Researcher: The target is a two-component transcriptional regulator of the winged helix family from Candidatus Woesebacteria, possibly just one domain of it, and the binder is a nanobody.

Target sequence: MKKVLVVDDDPDLQKIYSEKLTASGYETLLAPDATQALYLAKNNKPDLILLDIMLPPGANGFDVYEELQKDDDLKNIPVIVFTNLDTEKDMAEQMGIKDYIIKAELTPAQIVERVKEKIGS

Starting design: DVQLQASGGGSVQAGGSLRLSCVASQNLSYFYLMGWYRQVPGSQRERVALIAASVGLYAGSVEGRFTISRDNAKNSIYLQMNNLKPEDSAVYYCRADGRGEYWGQGTQVTVSS

Predicted structure:
């Protein structure tokens, strides 16, 4: 069973993603902040990471992404980055992030379809 | 409340250098994106440089001449401006993005030929 790590601090979104990913046959790991995201990634080696850039207070999704890229065991895990702001897109592209999504443009179901496209069932 | 204070502007001859500083009232980990913008009278603010984590992004007109950096211990970002040209003359503003969008007061850079 493939594992998806969801990094988002909003408990309602975490629940929605967990339910839809589980219904699609994935095991879901939930991290509300950068510290748990890195811990769960290191200890579980998920098949994909959904990463919100804007995390609550003191959190920074770009720092999480950069730390993942520094780890030889984690750097090849696909990351889908999502957030609310267009200005973050240009920076994501500069960092080499291929899958950048603005949350307002896609529903949670469409984001789960992106996960299926990336790693299959 | 978030406060950003920009400093380091001044007058310099073409070919010279300046270093701008922007000090935040919050730990820089509160911001996922920071940077510098500039504005000349009668024009819109234009992006000069952004920084996230250790990665900088530059406007084409300043690439190779300007370097953005941050020092988390000092809650500061910097813009090192080398080989300055008269067209770099502007008011420079620092910006931070976190829970909101925050702007510093401007600092004037004037480059004479």
């Amino acid at each position: 069973m493939k594992k998806v790590l969801v990094v988002d601090d909003d408990p309602d979104l975490q629940k929605i993603y967990s339910e839809k990913l589980t219904a699609s046959g994935y095991e879901t790991l939930l991290a509300p902040d950068a510290t748990q995201a890195l811990y769960l990634a290191k200890n579980n080696k998920p098949d994909l990471i959904l990463l919100d850039i804007m995390l609550p207070p003191g959190a920074n999704g770009f720092d999480v992404y950069e730390e993942l890229q520094k780890d030889d065991d984690l750097k090849n895990i696909p990351v889908i980055v999502f957030t609310n702001l267009d200005t973050e897109k240009d920076m994501a592209e500069q960092m080499g992030i291929k899958d950048y999504i603005i949350k307002a443009e896609l529903t949670p179901a469409q984001i789960v379809e992106r996960v299926k496209e990336k790693i299959g069932s | 409340d978030v406060q950003l204070q920009a400093s380091g502007g001044g007058s310099v001859q073409a070919g010279g250098s300046l270093r701008l500083s922007c000090v935040a009232s919050q730990n820089l980990s509160y911001f996922y994106l920071m940077g510098w913008y500039r504005q000349v009278p009668g024009s819109q603010r234009e992006r000069v440089a952004l920084i996230a984590a250790s990665v900088g992004l530059y406007a084409g007109s300043v690439e190779g001449r300007f370097t953005i950096s941050r020092d988390n211990a000092k809650n500061s970002i910097y813009l090192q401006m080398n080989n300055l040209k008269p067209e770099d003359s502007a008011v420079y503003y620092c910006r931070a993005d976190g829970r909101g969008e925050y702007w510093g007061q401007g600092t004037q850079v004037t480059v004479s030929s």

How does it sit on the target?

Modeller: Every structure and binding outcome here is a computational prediction, not a measurement. Numbering runs sequentially along each chain, with no antibody scheme.

The binder's CDR1 lies against target loops. Its Ser29 and Tyr30 touch the target's Gly58, and its Tyr32 sits among the target's Ile53, Met54, Asn60, Phe62, Leu85 and Glu88. CDR2 covers a helical patch that includes the target's Phe62, Glu66, Met91, Gln94 and Met95. The framework's Arg47 and Arg70 form salt bridges with the target's Asp90 and Asp63, respectively.

Researcher: Taking that as the parent, does binding survive Ser29 to Leu in CDR1 and Leu57 to Val in CDR2 intact?

Modeller: No, it is predicted to weaken sharply. In the parent, Ser29 rests against the target's Gly58, and Leu57 against its Asp90, Met91 and Gln94. The new design has no reliable placement on the target. Leucine may be too bulky at 29, or valine too short at 57, but the effects can't be separated. Both edits are dropped.

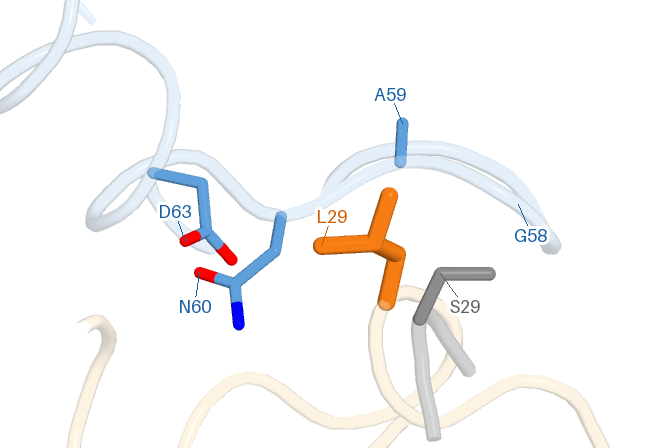
Ser29 to Leu near the target's Gly58, Ala59, Asn60 and Asp63, with the old side chain gray, the new one orange and target residues blue. Throughout, dashed lines are the polar contacts of just the one model drawn; the text follows the consensus of the predictions, so the two can differ.

Researcher: Would Tyr30 to Asp in CDR1, together with Ser54 to Lys in CDR2, be considered affinity-maturing?

Modeller: No, the pair erodes predicted affinity severely. Tyr30 lies against the target's Pro57 and Gly58, while Ser54 hydrogen-bonds to the target's Glu66 through both backbone and side chain. Lysine might seem a natural partner for glutamate, but its length could spoil that close fit. No trustworthy binding mode emerges to show which edit matters, and the parent stays.

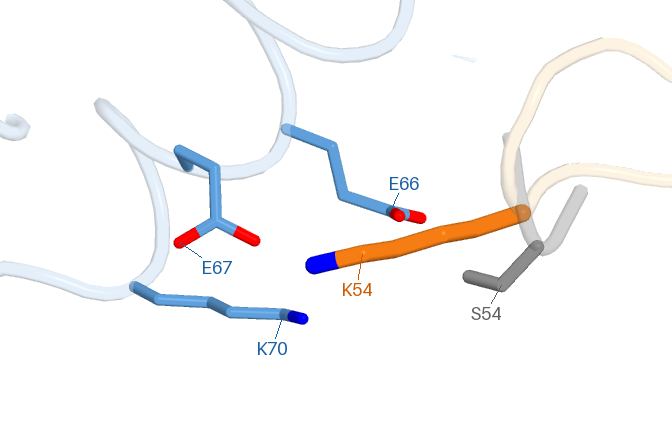
Ser54 to Lys, overlaid on the parent's pose, near the target's Glu66, Glu67 and Lys70.

Researcher: Say whether Gly56 to Arg with Leu57 to Ile, both in CDR2, hurts or helps binding.

Modeller: It hurts badly in the prediction. Gly56 makes a backbone hydrogen bond to the target's Gln94, which Leu57 also touches, and after the edits the binder's position is uncertain. Losing glycine's flexibility or adding isoleucine's branch near the backbone could each distort the loop. Neither edit is kept.

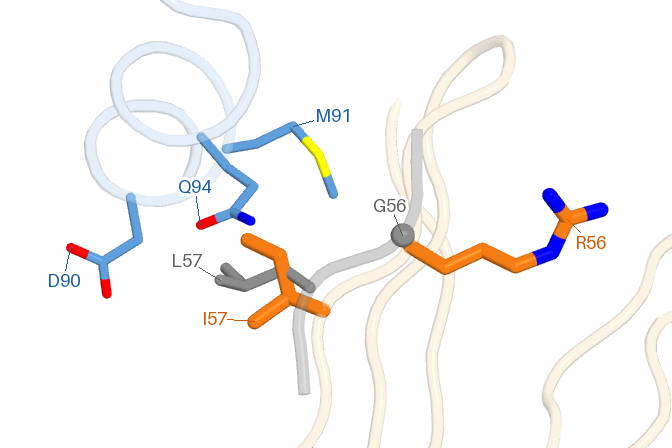
Gly56 to Arg and Leu57 to Ile near the target's Asp90, Met91 and Gln94.

Researcher: If a design with Ala53 to Val and Val55 to Ala in CDR2 were made, would it lose grip?

Modeller: Yes, its grip is expected to loosen greatly. Ala53 fits against the target's Glu66, and Val55 against its Met91, Gln94 and Met95. The design finds no convincing pose, perhaps because it crowds the first spot or strips nonpolar contact from the second. The parent stands.

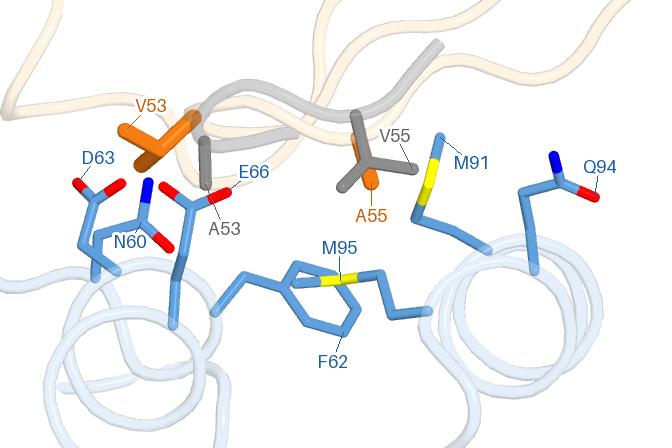
Ala53 to Val and Val55 to Ala, overlaid on the parent's pose, near the target's Phe62, Glu66, Met91, Gln94 and Met95.

Researcher: Does binding come through Tyr32 to His in CDR1 and Leu50 to Asp in CDR2 intact?

Modeller: Yes, and it is predicted to improve. His32 keeps most of tyrosine's neighbours but loses the target's Met54 and the hydrogen bond to Glu88. Position 50 only grazes the target's Met91, before and after. The binder's Arg47 salt bridge and Gly56 hydrogen bond also go, and its Asp97 comes near the target's like-charged Glu88. These contacts don't explain the gain, and neither edit can take the credit alone. Both carry forward into the new parent.

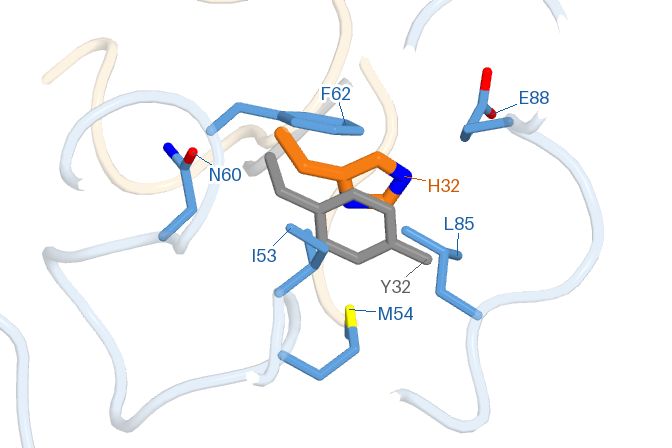
Tyr32 to His among the target's Ile53, Met54, Asn60, Phe62, Leu85 and Glu88.

Researcher: Would Ser54 to Arg, in CDR2, count as an affinity-maturing change?

Modeller: No, computed affinity falls. Serine's two hydrogen bonds to the target's Glu66 disappear, and the arginine ends up near the target's Lys70, another positive charge. This site seems to suit a short hydrogen-bonding side chain better than a long basic one. Ser54 stays.

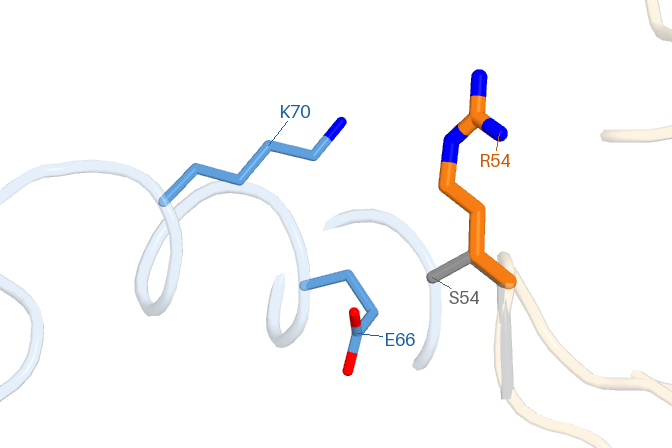
Ser54 to Arg near the target's Glu66 and Lys70.

Researcher: Does Tyr30 to Asn, in CDR1, hurt or help?

Modeller: It helps, according to the prediction. In this parent, tyrosine leans on the target's Pro57, whereas asparagine hydrogen-bonds to the backbone of the target's Gly58. A small neutral amide plausibly suits a loop with exposed backbone, and unlike the aspartate tried earlier, it can donate a hydrogen bond. Asn30 joins the parent.

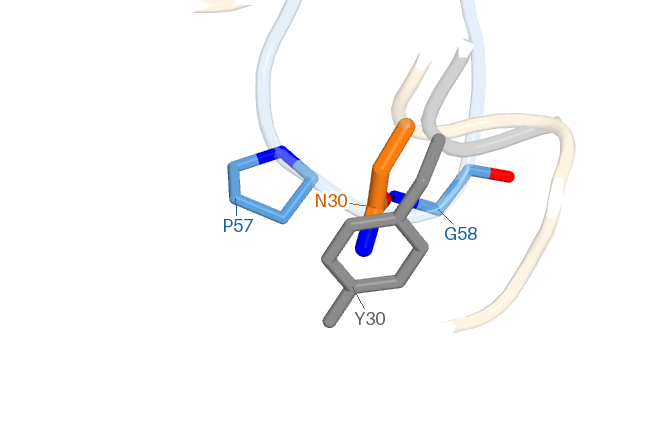
Tyr30 to Asn beside the target's Pro57 and Gly58.

Researcher: If His32 to Tyr were made, restoring the original residue, would the binder lose grip?

Modeller: No, its modelled grip tightens. Both rings contact the target's Ile53, Met54, Phe62, Leu85 and Glu88 in this setting, but CDR1 settles differently. The binder's Tyr32 and Ser29 each form a backbone-to-backbone hydrogen bond with the target's Ala59, replacing bonds from Ser29 and Phe31 to the target's Asn60 and from Asn30 to its Gly58. The binder's Val55 also gains contact with Met91.

The larger ring probably fills this mostly nonpolar pocket better. That hints that Asp50 drove the earlier paired gain, though it is never tested alone. The parent now has Asn30, Tyr32 and Asp50.

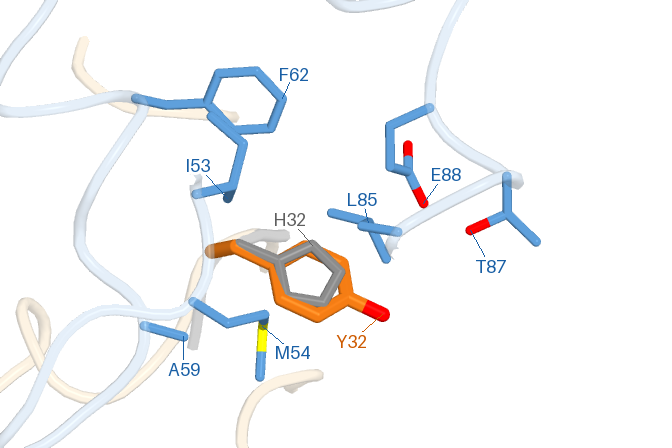
His32 to Tyr among the target's Ile53, Met54, Ala59, Phe62, Leu85 and Glu88.

Researcher: Does binding survive Ala52 to Trp and Ser54 to His, both in CDR2?

Modeller: No, predicted binding weakens drastically, with no dependable pose. Ala52 tucks against the target's Phe62 and Met91, where tryptophan may not fit, and histidine removes the hydroxyl that bonds to the target's Glu66. Either could be responsible, and both are discarded.

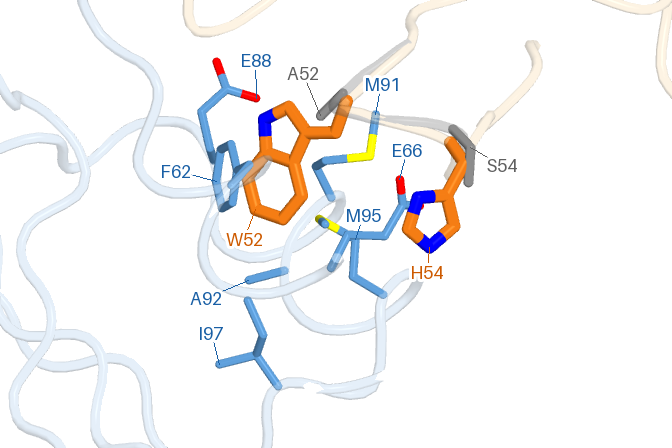
Ala52 to Trp and Ser54 to His, overlaid on the parent's pose, near the target's Phe62, Glu66, Met91 and Met95.

Researcher: Would Phe31 to Leu, in CDR1, mature affinity?

Modeller: No, it is expected to erode affinity heavily. Phe31 only brushes the target's Ala59, yet the leucine design can't be placed with confidence. Direct contact doesn't account for that, so the ring may be supporting the shape of CDR1. Phe31 stays.

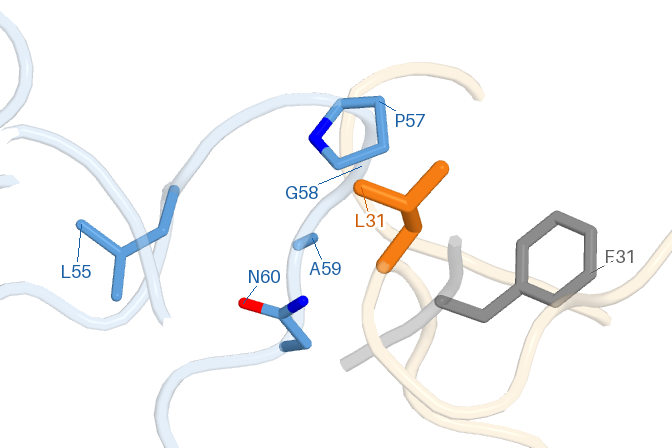
Phe31 to Leu, overlaid on the parent's pose, near the target's Pro57, Gly58, Ala59 and Asn60.

Researcher: Say whether Ala52 to Leu, on its own, hurts or helps.

Modeller: It hurts predicted binding greatly. Leucine is chemically suited to alanine's neighbours, the target's Phe62 and Met91, but no credible complex results. The likely problem is space, since a methyl group may be all that fits. The parent keeps Ala52.

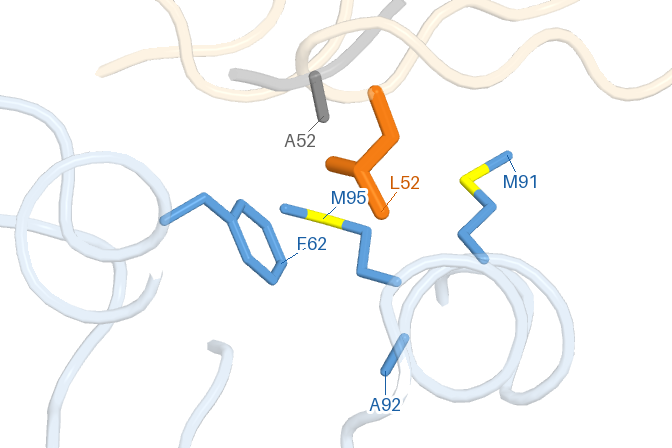
Ala52 to Leu near the target's Phe62, Met91, Ala92 and Met95.

Researcher: If the Tyr32 to Lys design were made, would it lose grip?

Modeller: Yes, its computed grip loosens considerably. Lysine forms a salt bridge with the target's Glu88 and still touches Ile53 and Met54, but it gives up Ala59, Phe62 and Leu85. Both backbone bonds to Ala59 go, though the binder's Phe31 regains one to the target's Asn60. A charge pair apparently can't replace a ring filling the pocket, so Tyr32 stays.

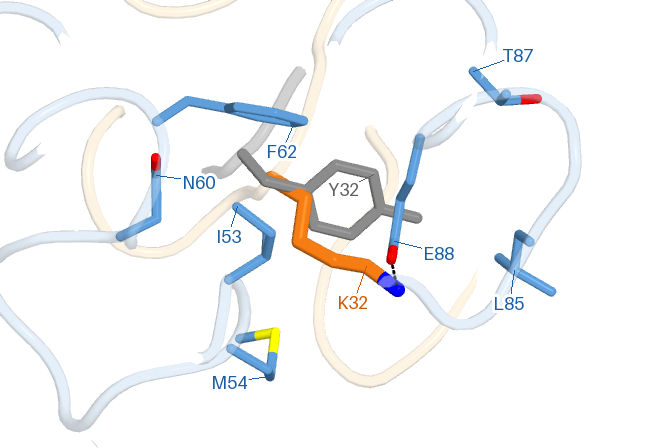
Tyr32 to Lys among the target's Ile53, Met54, Phe62, Leu85 and Glu88.

Researcher: Is binding intact after Tyr32 to Phe in CDR1 and Val55 to Met in CDR2?

Modeller: No, it is modelled as far weaker. Phe32 loses the target's Leu85 and Ala59, including its backbone bond, and CDR1 bonds to the target's Gly58 and Asn60 instead. Met55 touches the same target residues as valine: Met91, Gln94 and Met95. Tyrosine's hydroxyl may help seat the ring, but methionine's extra length could also be the cause. Neither edit carries forward.

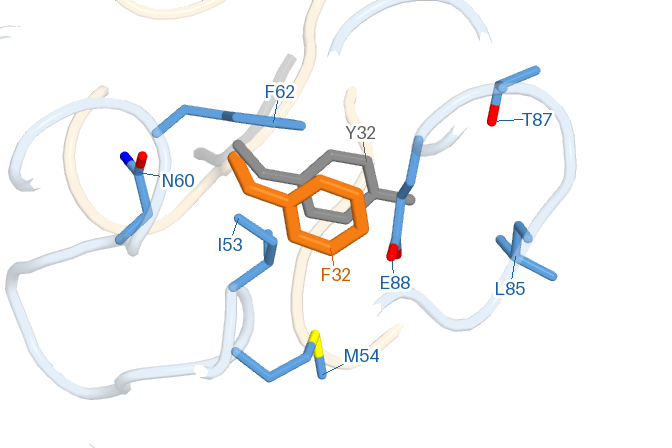
Tyr32 to Phe among the target's Ile53, Met54, Asn60, Phe62, Leu85 and Glu88.

Researcher: Would Gly56 to Arg by itself be an affinity-maturing change?

Modeller: No, predicted affinity drops steeply. Glycine and arginine alike hardly reach the target's Gln94. The visible change is in CDR1, which loses both backbone bonds to the target's Ala59, while Tyr32 bonds to the target's Asn60 and Glu88 instead. Local contacts don't explain this, but CDR2 may need glycine's backbone freedom, which would also fit the earlier pair containing Arg56. Gly56 stays.

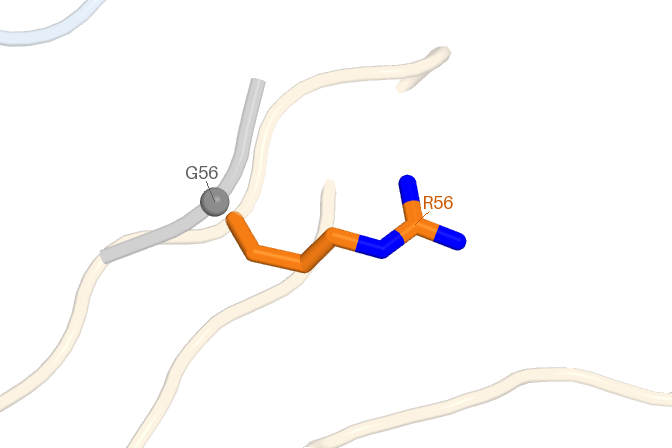
Gly56 to Arg, with no target residue close enough to be drawn.

Researcher: Does Ala52 to Met hurt or help?

Modeller: It hurts, and the predicted loss is large. Alanine's fit against the target's Phe62 and Met91 gives way to no settled pose. Even a flexible side chain seems too big here, consistent with the leucine and tryptophan designs. The parent is unchanged.

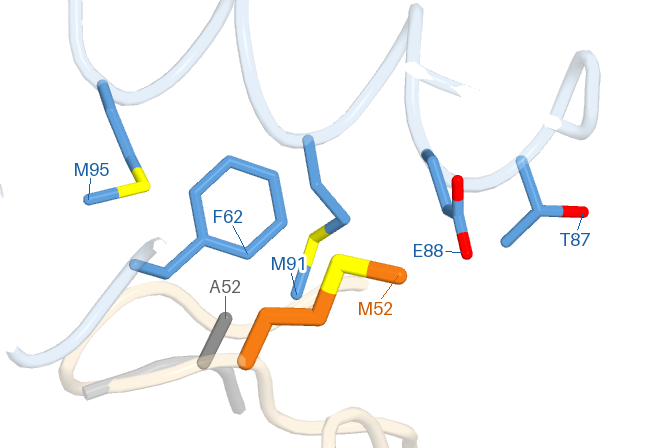
Ala52 to Met near the target's Phe62, Glu88, Met91 and Met95.

Researcher: If Phe31 to Pro were made in CDR1, would the binder lose grip?

Modeller: Yes, its grip is predicted to slacken a great deal. Proline just skims the target's Asn60, as phenylalanine does Ala59. The binder's Asn30 gains hydrogen bonds to the target's Gly58 and Asp63, but both backbone bonds to Ala59 vanish and Tyr32 loses the target's Met54. As with leucine, removing the aromatic ring may unsettle CDR1, and proline also constrains the backbone. The edit is dropped.

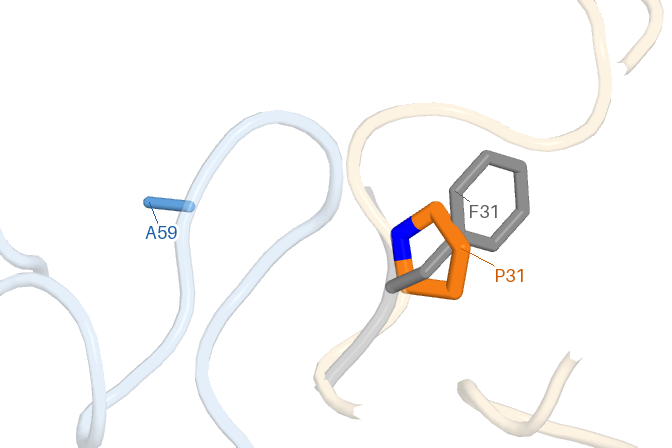
Phe31 to Pro beside the target's Ala59.

Researcher: Which design is best overall?

Modeller: The one that differs from the start by Tyr30 to Asn and Leu50 to Asp. It is predicted to bind far better, with a confidently modelled interface.

Final design: DVQLQASGGGSVQAGGSLRLSCVASQNLSNFYLMGWYRQVPGSQRERVADIAASVGLYAGSVEGRFTISRDNAKNSIYLQMNNLKPEDSAVYYCRADGRGEYWGQGTQVTVSS

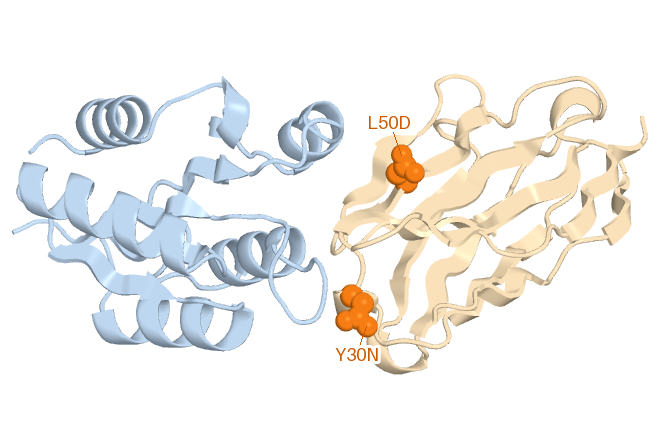
The whole final complex, with the target pale blue, the binder pale orange and the side chains that differ from the start as orange spheres.

Researcher: What does this target want from a binder?

Modeller: In CDR1, the predictions favor tyrosine at 32, filling the pocket formed by the target's Ile53, Met54, Phe62, Leu85 and Glu88, with backbone bonds from positions 29 and 32 to the target's Ala59. They favor a small neutral amide at 30 and phenylalanine at 31.

In CDR2, they favor alanine at 52 against the target's Phe62 and Met91, serine at 54 for its Glu66, and glycine at 56. Ala53, Val55 and Leu57 complete the packing, though they change only in paired edits, and Asp50 is retained without a clear explanation. The framework's Arg70 keeps its salt bridge to the target's Asp63.

The predictions argue against added bulk at 52, long basic side chains at 32, 54 or 56, and assuming that a residue with little target contact, such as Phe31 or Gly56, is free to change.